Researcher: The target is the Aste57867_4894 protein from Aphanomyces stellatus: MGVGTYRWMAPEVLAFRHYTIAVDVFSFGVLLSELDTHQIPYSDKQSGHGNRMSDAAIVSEVLRSGLRPTFSSSCPQWLMNLASECMAGEASQRPEPVGIVSSLSNHLALLRNEGNFPGCT

The starting design is an 80-residue minibinder: MDEDEDEEEREAREFRERVFRRFFADPEMPRALAALAFELVKIHNPGTDPREWAINSLGRYGPEPVERILAVIEEQEEEE

Predicted complex (target, then binder):
């Protein structure tokens, strides 16, 4: 069962429009959902028959309805907020990569001055 | 192996690898993702080895994301 690249693609890529580095920011937001849920994006979505959603249906819903990957109920709000910004429909509303790194670092309080990750002695 | 994969699966894997590679151009990104993996372990699977969790979480994107994050963890252990 194949999993197409469109699950990670920004709406403007799916619509075959010009795109910028912001498309990679969108894809990163989708990746955050995978890190949170351990599921391939949209694998929890079903058609009216209870079958997995087709690739075409996924593309259509992302473009028309703003369909986005599901996050776990335990996902921290700050992470959900960051992912939502990354997956904004308008590319200009997405953070830049350096802003993503800064946001992660600030919320996790584990980089630079402390020098350790949890679980690393 | 690449030639034996479904073309769609290969394209999806290569796409995800390109996304990771672009973000890993910032040397702080592997550190940030390792920290995120540790935080998610605390939330979802307390007591699980973060290395196992990173492998399970990121292995779907090929070996490179896992290797980059594990290298950061090993560097942290050495700096101790």
């Amino acid at each position: 069962m194949g999993v197409g690249t469109y699950r990670w693609m920004a709406p403007e890529v799916l619509a075959f429009r010009h795109y910028t580095i912001a498309v990679d920011v969108f894809s990163f937001g989708v990746l955050l959902s995978e890190l949170d849920t351990h599921q391939i994006p949209y694998s929890d979505k079903q058609s009216g028959h209870g079958n997995r959603m087709s690739d075409a249906a996924i593309v259509s819903e992302v473009l028309r309805s703003g369909l986005r990957p599901t996050f776990s109920s335990s996902c921290p709000q700050w992470l959900m907020n960051l992912a939502s910004e990354c997956m904004a429909g308008e590319a200009s509303q997405r953070p830049e990569p350096v802003g993503i790194v800064s946001s992660l670092s600030n919320h996790l309080a584990l980089l630079r001055n402390e020098g350790n990750f949890p679980g690393c002695t | 192996m690449d030639e034996d994969e479904d073309e769609e699966e290969r394209e999806a894997r290569e796409f995800r690898e390109r996304v990771f590679r672009r973000f890993f151009a910032d040397p702080e990104m592997p550190r940030a993702l390792a920290a995120l993996a540790f935080e998610l372990v605390k939330i979802h699977n307390p007591g699980t080895d973060p290395r196992e969790w990173a492998i399970n979480s990121l292995g779907r994107y090929g070996p490179e994301p896992v290797e980059r994050i594990l290298a950061v963890i090993e560097e942290q252990e050495e700096e101790e």

How does it sit?

Modeller: The binder's first helix lays Phe15 against target Thr5 and Trp8, and Phe23 among target Val25, Phe28, Pro97 and Ile100. Its second helix runs past target Leu104 and Leu108 to Asp36, and its third meets target Leu35 and His38. All structures and outcomes here are computed, not measured. Each mutant builds on the baseline, the best design so far.

Researcher: Should I avoid glutamate in place of Asp6, glycine in place of Glu28, lysine in place of Arg31 and leucine in place of Phe38?

Modeller: Yes, predicted binding drops. Position 28 only grazes target Val101 either way, and the others make no lasting contact, so their contacts don't explain it.

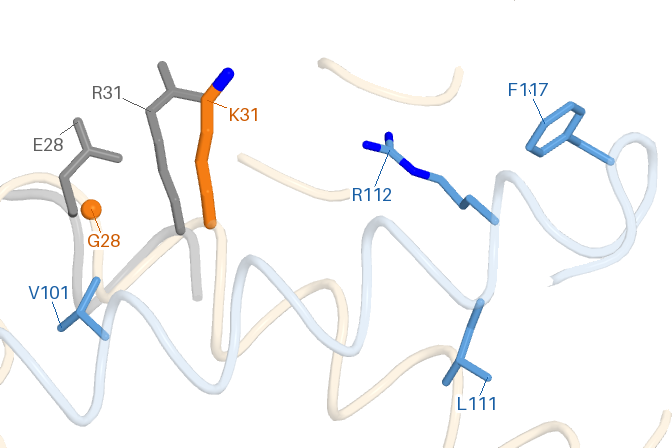
Glycine replacing Glu28 and lysine replacing Arg31, with old side chains gray, new ones orange, and target residues including Val101 and Arg112 blue. These views use one predicted model apiece and draw its polar contacts as dashes; some don't hold up in repeat predictions, and the text doesn't count them.

Researcher: So if I introduce tyrosine in place of Val19, glutamine in place of Arg31 and threonine in place of Ile43, does binding go down?

Modeller: Yes, it is predicted to drop sharply. Val19 touches target Ser27, and Ile43 target Ser74 and Pro76, but the mutant cannot be placed reliably, leaving the cause unclear.

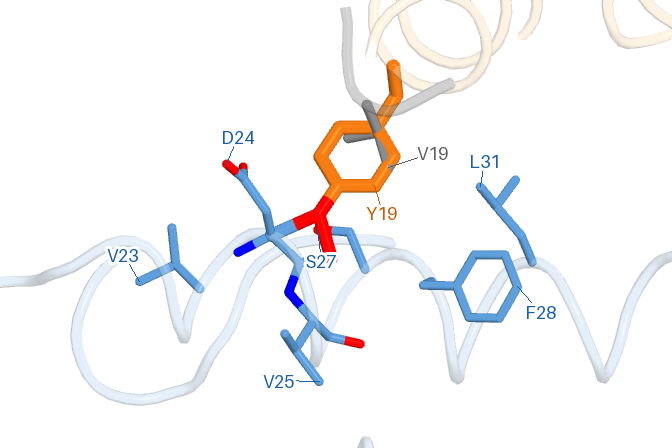
Tyrosine replacing Val19, with target Ser27, Phe28 and Leu31.

Researcher: Tell me whether tyrosine in place of Phe20 and leucine in place of Phe23 affect binding.

Modeller: They seem to: predicted binding weakens. Position 20 keeps target Leu31, but Leu23 loses target Asp24, Val25 and Ile100. Leucine may underfill this largely hydrophobic pocket.

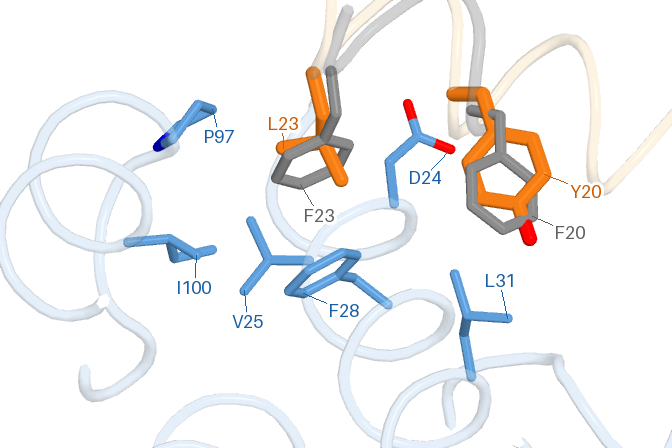
Leucine replacing Phe23 and tyrosine replacing Phe20, with target Phe28, Leu31 and Pro97.

Researcher: Pick the word for binding with valine in place of Ala37 and arginine in place of Ile43: stronger or weaker?

Modeller: Stronger, as modelled, and both edits enter the baseline. Arg43 keeps target Ser74 and Pro76, and Val37 brushes target Leu35. The benefit may be indirect, since binder His44 gains a hydrogen bond to target Ser72.

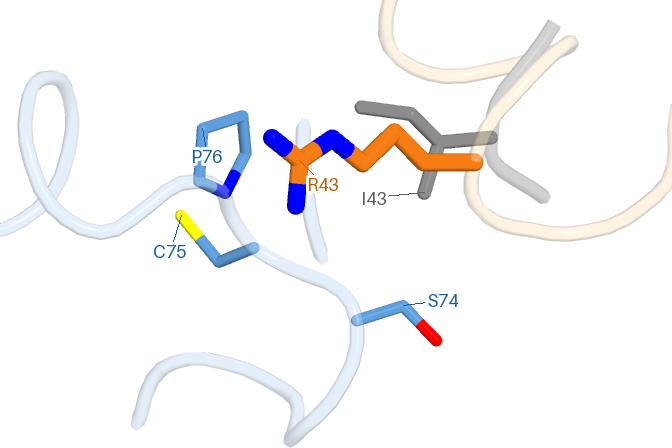
Arginine replacing Ile43, with target Ser74 and Pro76.

Researcher: Should I avoid valine in place of Ala12 and glutamine in place of His44?

Modeller: Yes, computed binding falls. Val12 packs more fully, against target Gly4, Thr5 and Trp8. Gln44 still hydrogen-bonds to target Asp36 but loses histidine's packing and its bond to target Ser72, which may outweigh that.

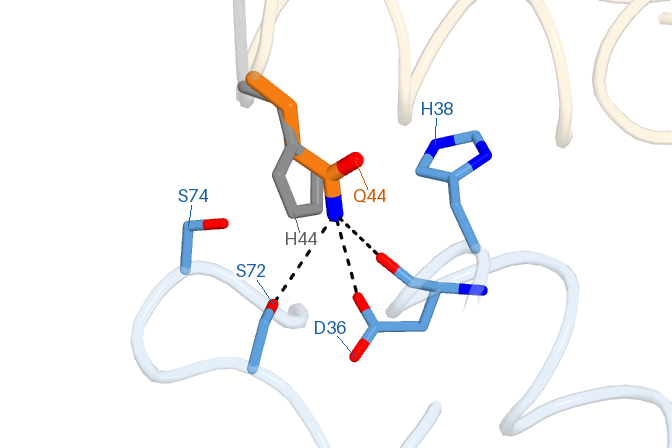
Glutamine replacing His44, with target Asp36, Ser72 and Ser74.

Researcher: If I introduce tyrosine in place of Phe15, asparagine in place of Ala32, valine in place of Leu33 and arginine in place of Asn56, does binding go down?

Modeller: No, predicted binding goes up, and all four are kept. Tyr15 hydrogen-bonds to target Ser27, Arg56 to target His38, and Asn32 to the target's Ser105, Arg112 and Val101 backbone. Val33 rests against target Leu35. Pairing those polar groups plausibly helps, though no edit is isolated.

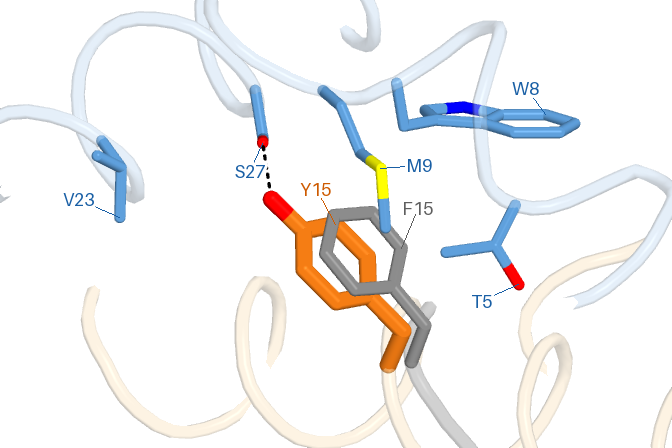
Tyrosine replacing Phe15, with target Thr5, Trp8 and Ser27.

Researcher: Tell me whether leucine in place of Tyr15, serine in place of Ala35 and glutamine in place of Glu80 affect binding.

Modeller: They don't appear to in the prediction, so the baseline stays. Leu15 loses target Thr5 and Ser27, while Ser35 gains a hydrogen bond to target Arg112, perhaps compensating. Position 80 has no stable contact.

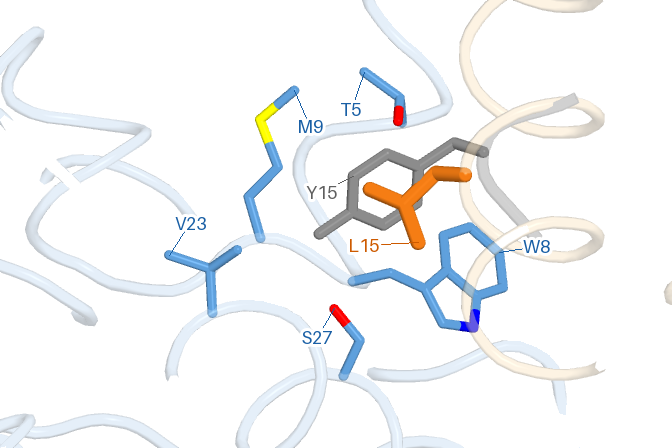
Leucine replacing Tyr15, with target Thr5, Trp8 and Ser27.

Researcher: Stronger or weaker with serine in place of Ala35, aspartate in place of Trp53 and tryptophan in place of Leu58?

Modeller: Much weaker, as computed. Ser35 again bonds to target Arg112, but Trp58 loses target Leu31. Asp53 hardly reaches target His38 and loses the hydrogen bond to target Leu35's backbone, probably because a short carboxylate cannot replace tryptophan's ring and donor.

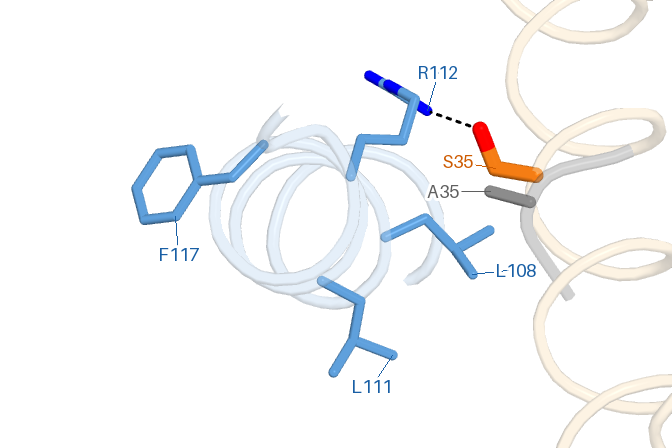
Serine replacing Ala35, with target Leu108 and Arg112.

Researcher: Should I avoid aspartate in place of Glu11, glutamate in place of Asp26 and phenylalanine in place of Glu39?

Modeller: Yes, expected binding drops. Positions 11 and 26 change little, and Phe39 settles against target Pro76, Leu111 and Phe117. However, binder Glu28 and Asn32 lose their polar links to target Arg112, possibly costing more than the packing gains.

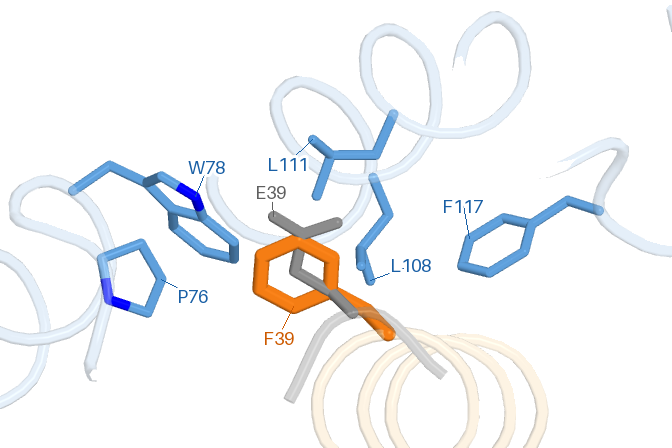
Phenylalanine replacing Glu39, with target Pro76, Leu111 and Phe117.

Researcher: If I introduce alanine in place of Glu28, methionine in place of Leu40, tyrosine in place of Arg43 and isoleucine in place of Ser57, does binding go down?

Modeller: Yes, steeply, in the prediction. Met40 and Tyr43 retain the old contacts. Ala28 gives up the salt bridge to target Arg112, and Ile57 trades hydrogen bonds for packing at target Glu34, Leu35 and His38. Those polar losses may contribute.

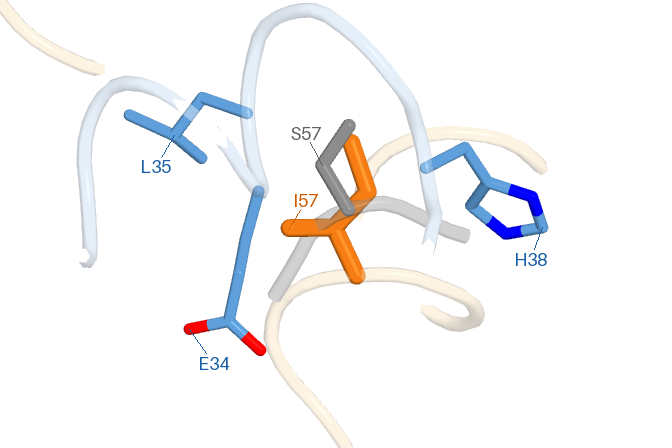
Isoleucine replacing Ser57, with target Glu34, Leu35 and His38.

Researcher: Tell me whether methionine in place of Leu58, alanine in place of Tyr61 and glutamine in place of Glu80 affect binding.

Modeller: They seem to: predicted binding improves greatly, making this the baseline. Met58 keeps target Leu35, and Gln80 skims target Gly115 and Asn116. Ala61 abandons target Trp8, Leu31 and Glu34, while binder Arg16 gains packing against that leucine and a salt bridge to that glutamate. Removing the ring may make room for the arginine.

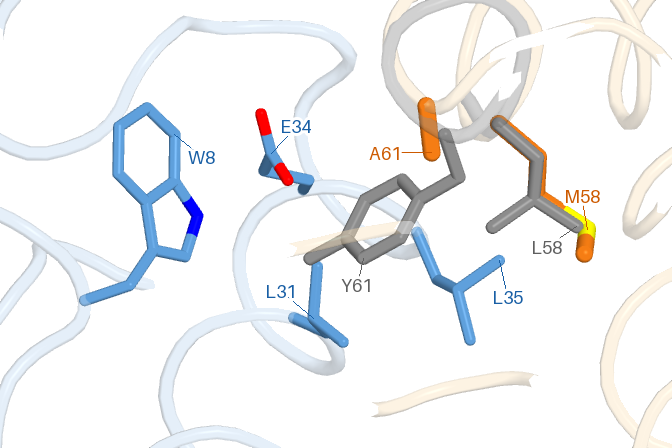
Alanine replacing Tyr61 and methionine replacing Leu58, with target Leu31, Glu34 and Leu35.

Researcher: Stronger or weaker with glycine in place of Ala12, glutamate in place of Asn45 and leucine in place of Arg60?

Modeller: Weaker, as modelled. Gly12 loses the packing and backbone hydrogen bond to target Thr5, and uncharged Leu60 loses the salt bridge to target Glu34. Either could matter. Position 45 holds no contact.

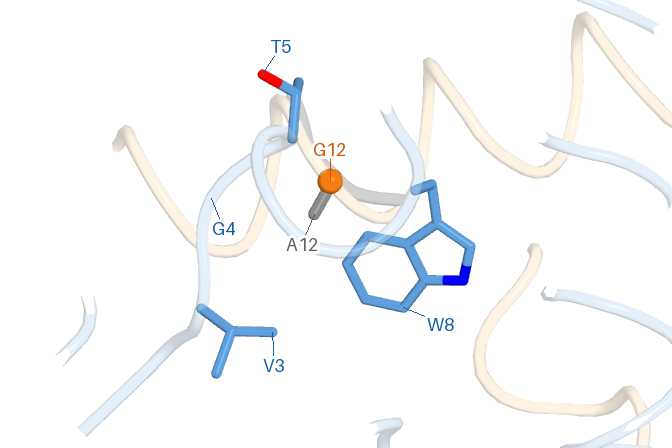
Glycine replacing Ala12, with target Gly4 and Thr5.

Researcher: Should I avoid glycine in place of Ala12 with tyrosine in place of Trp53?

Modeller: Yes, predicted binding drops. Tyr53 preserves contact with target Leu35 and His38, while binder positions 11 and 12 again lose backbone bonds to target Thr5. That suggests glycine, which tends to loosen helices, though it isn't tested alone.

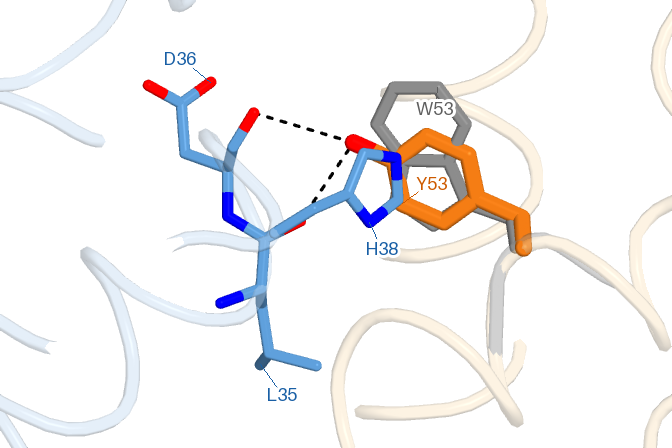
Tyrosine replacing Trp53, with target Leu35, Asp36 and His38.

Researcher: If I introduce methionine in place of Phe23, leucine in place of Arg60 and tyrosine in place of Ala61, does binding go down?

Modeller: Yes, computed binding falls a long way. Met23 loses target Ile100, and Leu60 its salt bridge. Tyr61 reclaims target Leu31 as binder Arg16 loses it, consistent with the two competing.

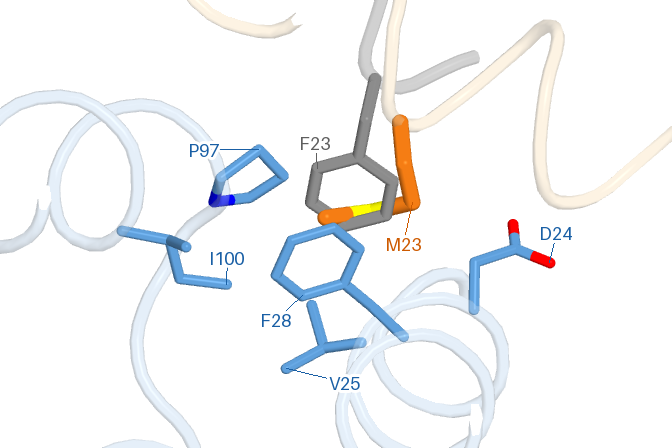
Methionine replacing Phe23, with target Phe28, Pro97 and Ile100.

Researcher: Tell me whether methionine in place of Tyr15, tryptophan in place of Phe38, isoleucine in place of Pro46 and tyrosine in place of Ser57 affect binding.

Modeller: They seem to: predicted binding weakens greatly. Met15 loses target Ser27, Trp38 keeps target Phe117, Ile46 has no firm contact, and Tyr57 spreads onto target Glu34 and His38. The Leu15 mutant loses that serine contact without net harm, so crowding at 57 or losing the loop proline may contribute.

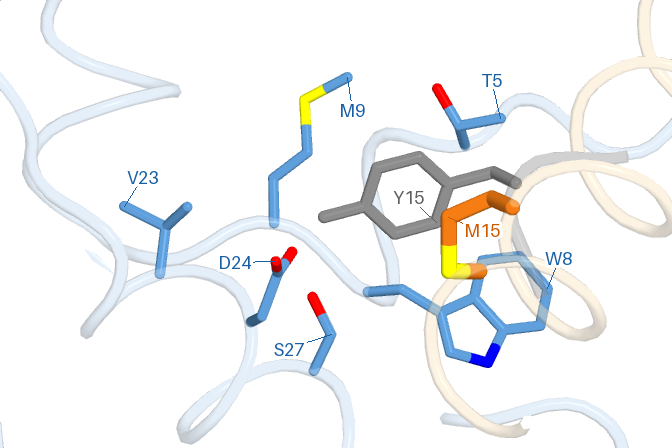
Methionine replacing Tyr15, with target Thr5, Trp8 and Ser27.

Researcher: Stronger or weaker with glutamine in place of Phe23, tyrosine in place of Glu39 and lysine in place of His44?

Modeller: Far weaker, by prediction. Lys44 forms a salt bridge with target Asp36, and Tyr39 meets target Pro76 and Leu111, but Gln23 retains only target Phe28. A polar amide probably suits that pocket poorly.

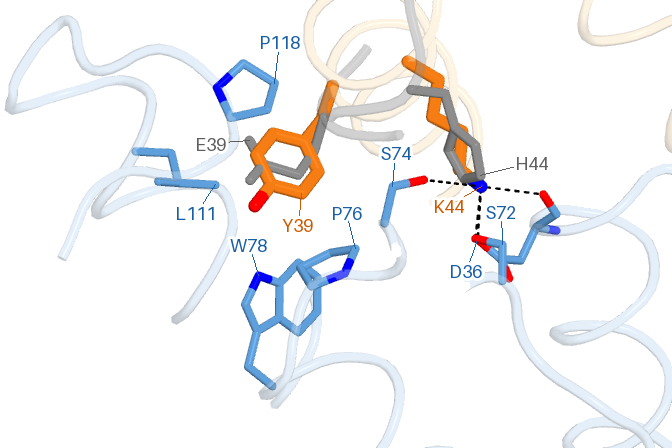
Lysine replacing His44 and tyrosine replacing Glu39, with target Asp36, Pro76 and Leu111.

Researcher: Which design comes out best?

Modeller: The baseline carrying Tyr15, Asn32, Val33, Val37, Arg43, Arg56, Met58, Ala61 and Gln80, which has a confidently modelled interface and is predicted to bind far better than the start: MDEDEDEEEREAREYRERVFRRFFADPEMPRNVAALVFELVKRHNPGTDPREWAIRSMGRAGPEPVERILAVIEEQEEEQ

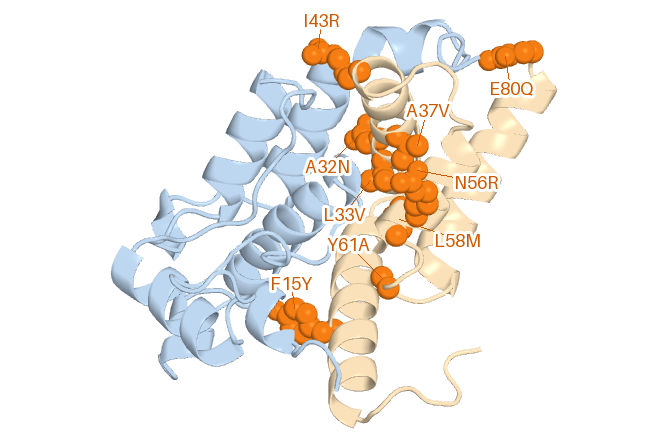
The final complex, with the target pale blue, the binder pale orange and side chains that differ from the start as orange spheres.

Researcher: What does this target want from a binder?

Modeller: The edits come in groups, so individual preferences are inferences. The predictions favor phenylalanine at binder position 23, filling the pocket around target Phe28 and Ile100, with alanine at 12 and an aromatic at 53. They also favor matched polar partners: binder Tyr15 for target Ser27, though leucine can be tolerated there; binder Glu28 and Asn32 for target Arg112; and binder His44 for target Asp36 and Ser72. Binder Arg16 and Arg60 pair with target Glu34, with a small residue at 61 leaving room.

They disfavor mutants that replace the binder's Phe23, put glycine at 12, add bulk at 57 or remove the charge at 60. Extra hydrophobic contact alone doesn't assure better predicted binding.